Engineer: The target is an ESAT-6-like protein from Paenibacillus: MSRIIADIAALERAASHFAAAGQQLGQIAGEPQKRKASIEWSGRAEQKYSVAWNESERTLHRLTALASQMASQCQGVAEALRRADEEERRREREGR

The starting minibinder is: ESAFEFFEKNGSSNTLEEFLAAMEKVKGLFGRMIDVVDDSSDDSEDLKKQLRSIMKQVDEIMQ

How does it sit?

Analyst: Three binder helices lie along a mostly helical target. On the first, Phe7 meets target Phe18, Met70, Gln73 and Cys74. The second runs from target Met70 to Trp41, and the third from target Ile39 to His17. Every structure and binding verdict here comes from computation rather than measurement.

Engineer: Do the binder mutations F4L, F7H and F19L improve or worsen binding?

Analyst: They worsen predicted binding sharply. Position 4 leaves target Phe18, His7 only grazes target Val77, and Leu19 no longer reaches target Ala67 or Met70. The three phenyl rings probably cover this nonpolar surface better than their replacements.

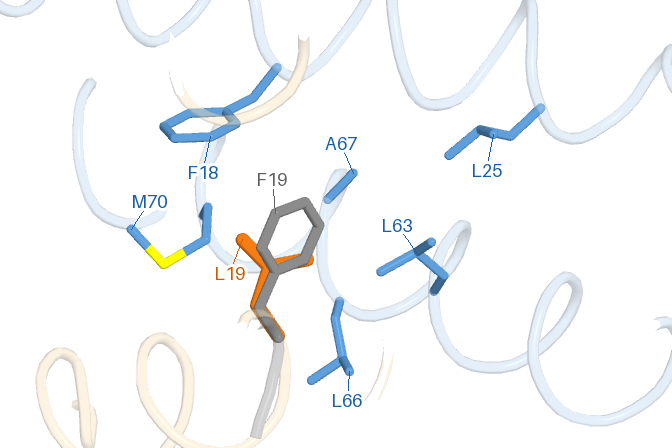
F19L near target Leu63, Ala67 and Met70, with the old side chain gray, the new one orange and target residues blue. Throughout, dashed lines are the polar contacts of just the one model drawn; the discussion ignores those that don't recur across predictions.

Engineer: Would F4I with A22L bind better or worse than the start?

Analyst: About the same, by prediction, so the start remains the incumbent. Ile4 still meets target Phe18. Leu22 adds target Thr59 and Arg62 to alanine's contact with Leu63, but binder Asn10 loses its packing.

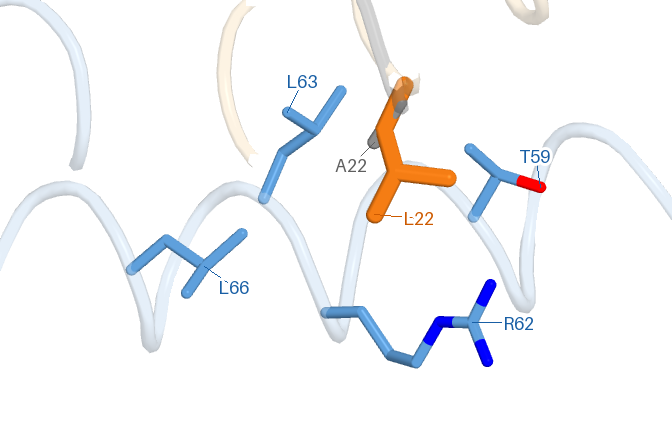
A22L beside target Thr59, Arg62 and Leu63.

Engineer: Evaluate T15I with D43K: better, worse or equivalent?

Analyst: A better predicted binder, and the new incumbent. Ile15, on the second helix, keeps target Met70 and adds Gln69, plausibly because a larger nonpolar side chain packs more fully. Position 43 gives up a faint contact with target Ile39. Neither mutation is tested alone.

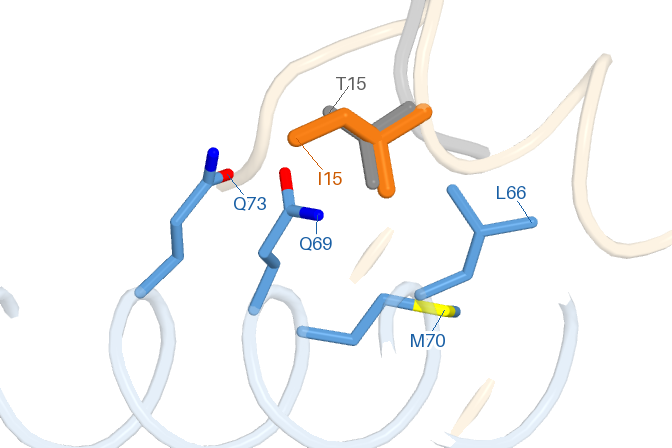
T15I beside target Gln69 and Met70.

Engineer: Does F4I with M23L improve or worsen that design?

Analyst: It worsens it in the model. Ile4 keeps target Phe18 but loses Met70, while Leu23 keeps target Leu63 but loses Leu25. Methionine's reach may matter, since F4I also appears in a neutral variant.

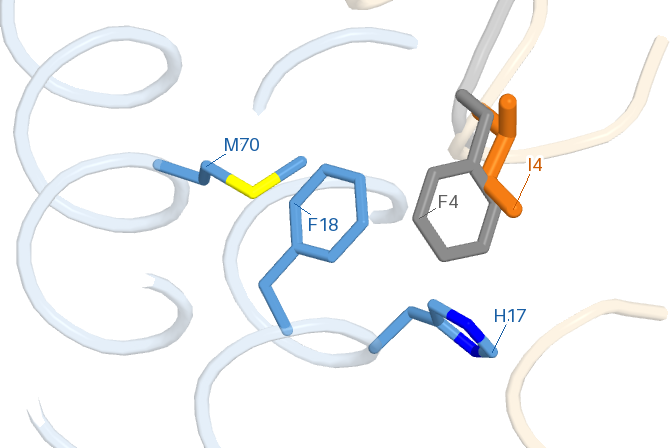
F4I near target His17, Phe18 and Met70.

Engineer: Would S40Q with D46E bind better or worse than the incumbent?

Analyst: Neither; predicted binding is similar, so they aren't kept. In the binder's loop, Gln40 retains serine's contact with target Trp41, adds Ile39 and hydrogen bonds to Ser42. Glu46 rests against target Arg35, which aspartate only brushes. The added contacts bring no clear benefit.

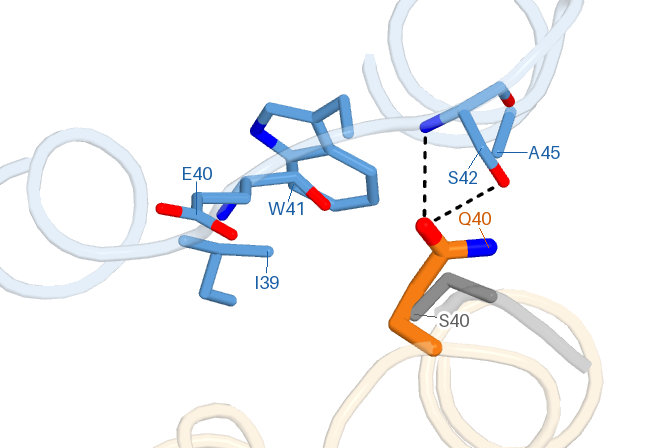
S40Q beside target Ile39, Trp41 and Ser42.

Engineer: How do S12D, F19R and F30Y rate together?

Analyst: As a worse predicted binder. Asp12 preserves the backbone hydrogen bond to target Gln73. Arg19 merely skims the hydrophobic patch around target Leu63 that phenylalanine fills, probably because burying charge is costly. Tyr30 keeps target Ser56 but loses Trp53 and Leu60.

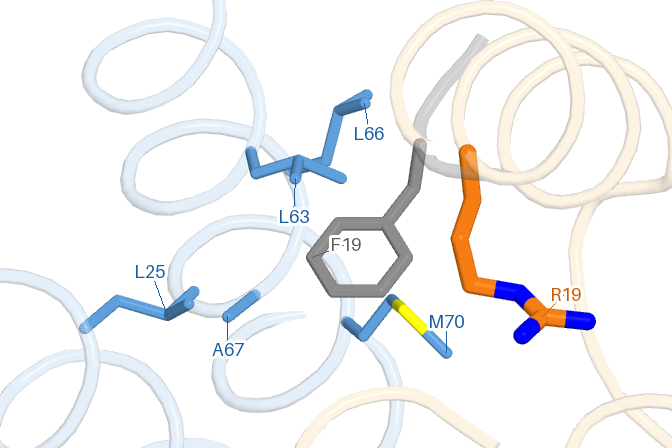
F19R near target Leu25, Leu63, Leu66 and Met70.

Engineer: Do N10G, L51I and I61A help or hurt?

Analyst: They hurt predicted binding greatly. Gly10 gives up target Leu11 and Val77. Ala61 keeps target His17 and Ala21 but loses Gln24 and Leu25. Position 51 grazes target Tyr49 either way, so trimming the other two side chains is the likelier cause.

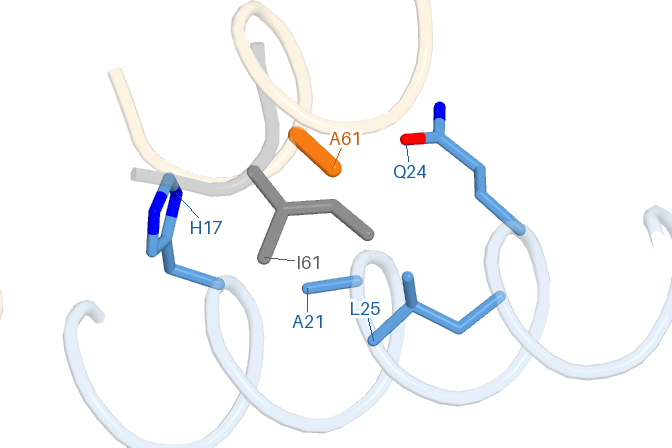
I61A near target His17, Ala21, Gln24 and Leu25.

Engineer: Would A22L, S40Q and I54W bind better or worse?

Analyst: Better, by prediction, and all three join the incumbent. Leu22 and Gln40 repeat their earlier gains. On the third helix, Trp54 extends from target Ile28 to Glu31 and Trp53, although binder Phe30 loses its packing. The broad ring is a plausible contributor, as the other two mutations appear in neutral variants, but nothing isolates it.

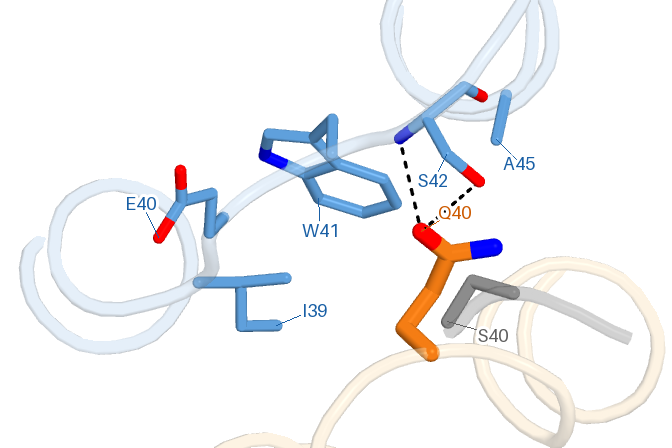
S40Q with target Ile39, Glu40, Trp41 and Ser42.

Engineer: Evaluate M33Q with D46E: better, worse or equivalent?

Analyst: Equivalent in the model, so the incumbent stays. Like methionine, Gln33 lies against target Tyr49, Ala52 and Trp53. It also hydrogen bonds to target Tyr49 and Ser56, perhaps offsetting the cost of burying an amide. Position 46 still only brushes target Arg35.

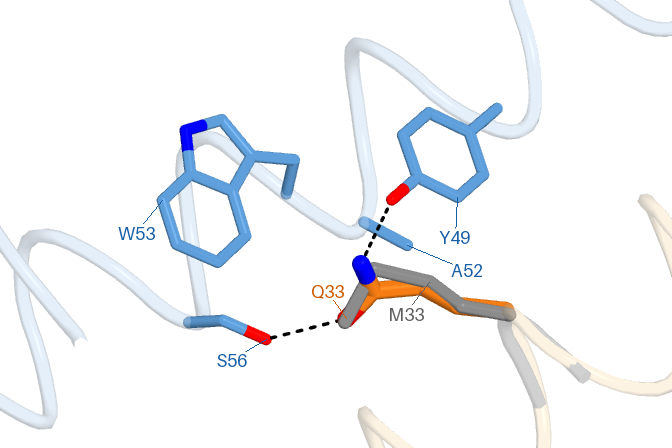
M33Q among target Tyr49, Ala52, Trp53 and Ser56.

Engineer: Do F19L, F30Y and Q57I improve or worsen binding?

Analyst: They worsen it substantially, as computed. Leu19 loses target Leu25, as does binder Met23. Tyr30 and Ile57 actually pack more than their predecessors, including against target Pro32 and Gln24 respectively. Uncovering target Leu25 may hurt, but the contacts don't fully explain so large a drop.

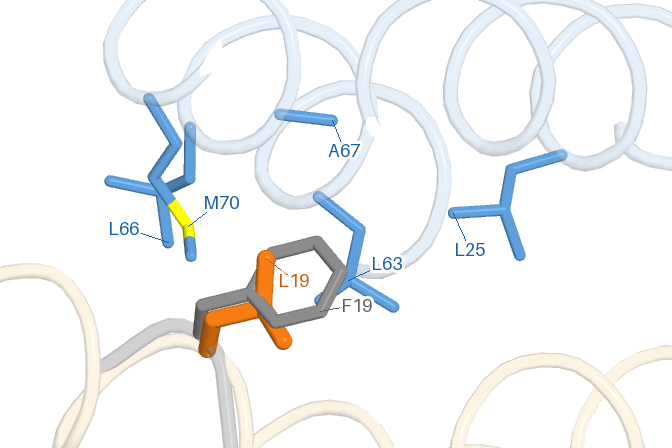
F19L near target Leu25, Leu63, Ala67 and Met70.

Engineer: Would I15Y, E18L and M33V bind better or worse?

Analyst: Far worse by prediction, with no reliable placement of the binder, so the new contacts are unknown. Leucine cannot reproduce Glu18's salt bridge to target Arg62. Tyrosine might crowd target Gln69 and Met70, and valine might fall short of target Trp53.

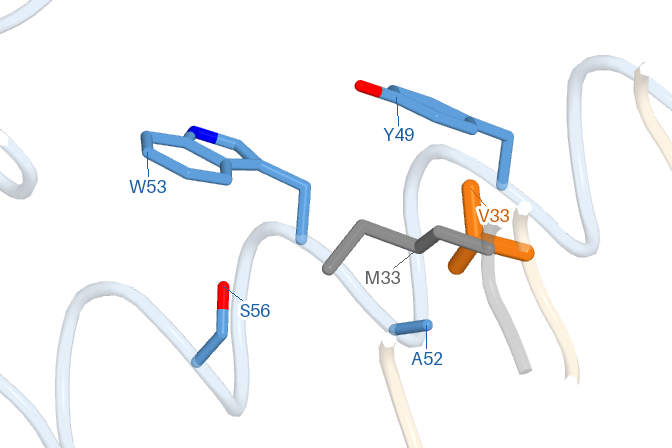
M33V, overlaid on the incumbent's pose, near target Tyr49, Ala52 and Trp53.

Engineer: What is the verdict on M33I, Q50G and W54V?

Analyst: A worse predicted binder. Ile33 keeps methionine's partners, but Gly50 loses the hydrogen bond to target Glu31, and Val54 trades target Glu31 and Trp53 for Pro32. Smaller side chains probably cover this stretch poorly, and glycine may also loosen the helix.

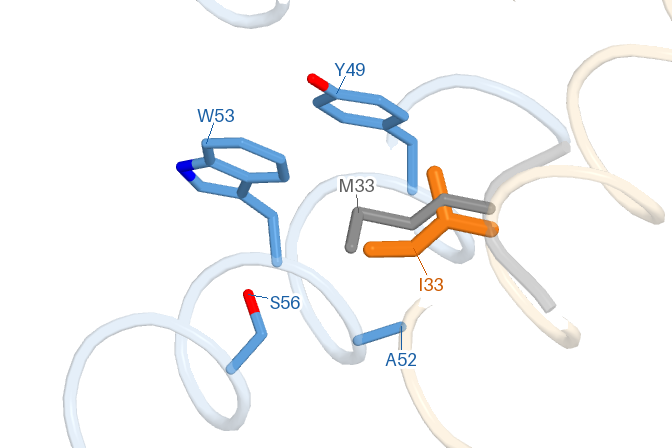
M33I beside target Tyr49, Ala52 and Trp53.

Engineer: Do E18A, F19R and S44Q strengthen or weaken binding?

Analyst: They are expected to weaken it greatly, and the modelled complex is too uncertain to read. Alanine removes the charge that pairs with target Arg62, while arginine brings charge to the patch around target Leu63. Whether Gln44 keeps serine's contact with target Ile39 is unknown.

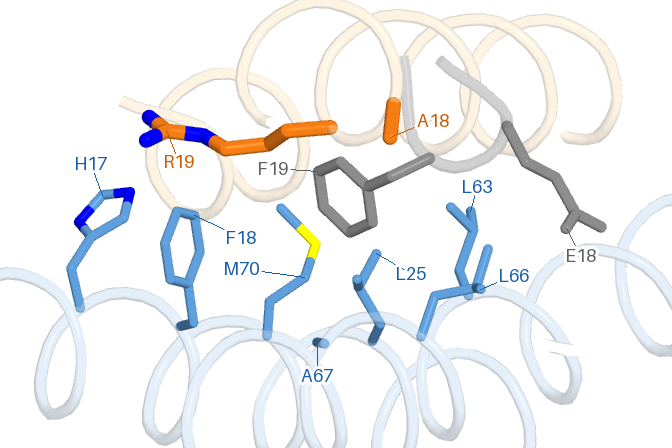
F19R and E18A, overlaid on the incumbent's pose, with target Leu63, Leu66 and Met70.

Engineer: Would F6V with M33Q bind better or worse?

Analyst: About the same in the prediction, so neither is adopted. Val6 keeps target Ala10 and adds Leu11 and Ala14. Gln33 again preserves methionine's packing and bonds to target Ser56, while binder Gln50 loses its hydrogen bond. Both mutated positions seem tolerant.

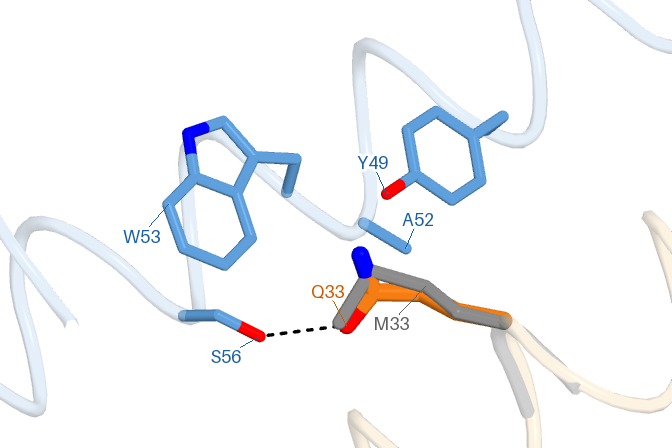
M33Q near target Tyr49, Trp53 and Ser56.

Engineer: Evaluate L22I, K25E and K43L.

Analyst: A much worse predicted binder. Ile22 loses target Thr59, and Leu43 lacks even lysine's faint contacts. Glu25 touches target Thr59 but forfeits the salt bridge to Glu55, which it may repel. Binder Arg32 picks up that partner, yet binder Glu18's bridge also disappears.

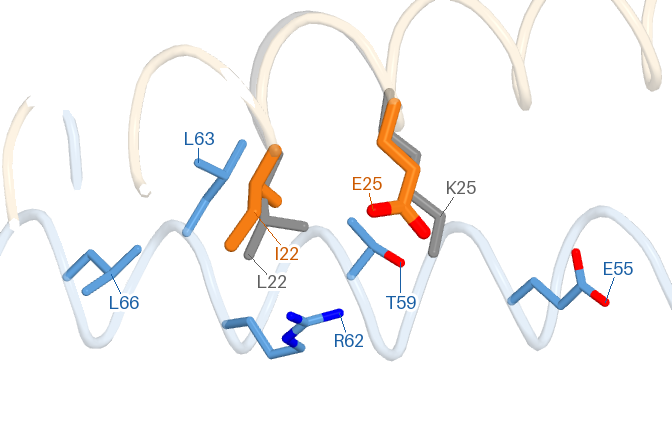
L22I and K25E near target Glu55, Thr59, Arg62 and Leu63.

Engineer: Do F7H, L22N and L29Q improve or worsen binding?

Analyst: They worsen modelled binding severely. His7 stays in phenylalanine's site and hydrogen bonds to target Gln73. Asn22 loses target Arg62, and Gln29 loses target Ala52 while bonding to Thr59. The new bonds probably cannot repay the loss of hydrophobic burial.

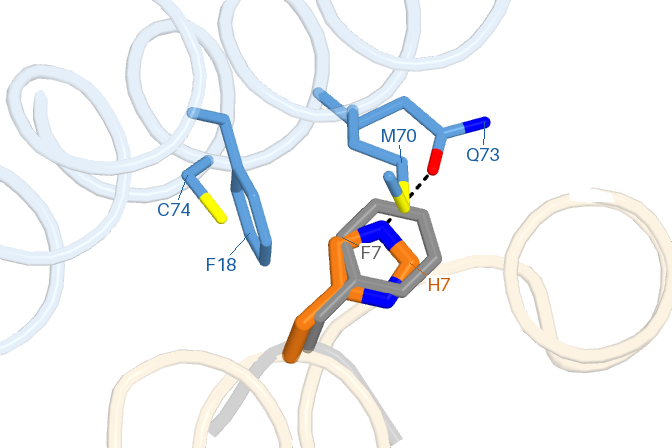
F7H among target Phe18, Met70, Gln73 and Cys74.

Engineer: Would F19H, Q50Y and E60K bind better or worse?

Analyst: Far worse, according to the prediction. His19 loses target Leu25 and Ala67. Tyr50 packs more widely than glutamine, and its hydrogen bond goes to target Ile28's backbone instead of Glu31. Position 60 has no lasting contact either way. The smaller, polar ring at 19 is the likeliest cause.

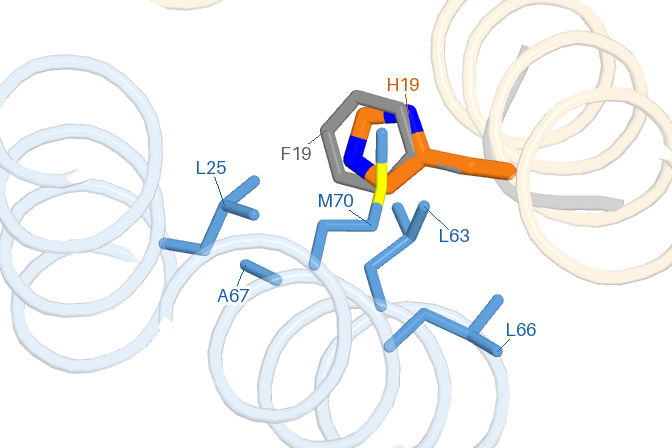
F19H near target Leu25, Leu63, Ala67 and Met70.

Engineer: Which design is best overall?

Analyst: The one carrying T15I, A22L, S40Q, D43K and I54W. It is predicted to bind better than the start, with a confidently modelled interface: ESAFEFFEKNGSSNILEEFLALMEKVKGLFGRMIDVVDDQSDKSEDLKKQLRSWMKQVDEIMQ

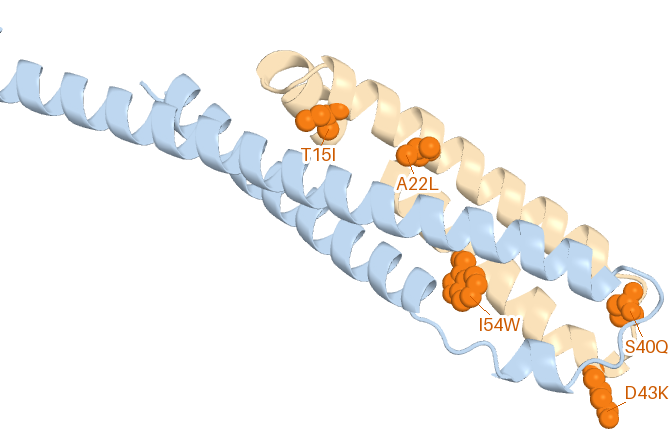
The final complex, with the target pale blue, the binder pale orange and side chains that differ from the start as orange spheres.

Engineer: What does this target want from a binder?

Analyst: The mutations come in groups, so individual roles are inferred. The predictions favor phenylalanine at binder positions 7 and 19, covering target Phe18, Leu25, Leu63 and Met70, with nonpolar support from binder Ile15, Leu22, Met23, Leu29 and Ile61. They also favor a broad ring at binder position 54, and complementary charges: binder Glu18 opposite target Arg62, and binder Lys25 opposite target Glu55. Binder position 6 appears to accept valine, and 33 glutamine.

They argue against replacing binder Phe19, since every variant doing so fares worse, and against shortening packed side chains, breaking those charge pairs, or trading hydrophobic coverage at positions 7, 22 and 29 for polar contacts.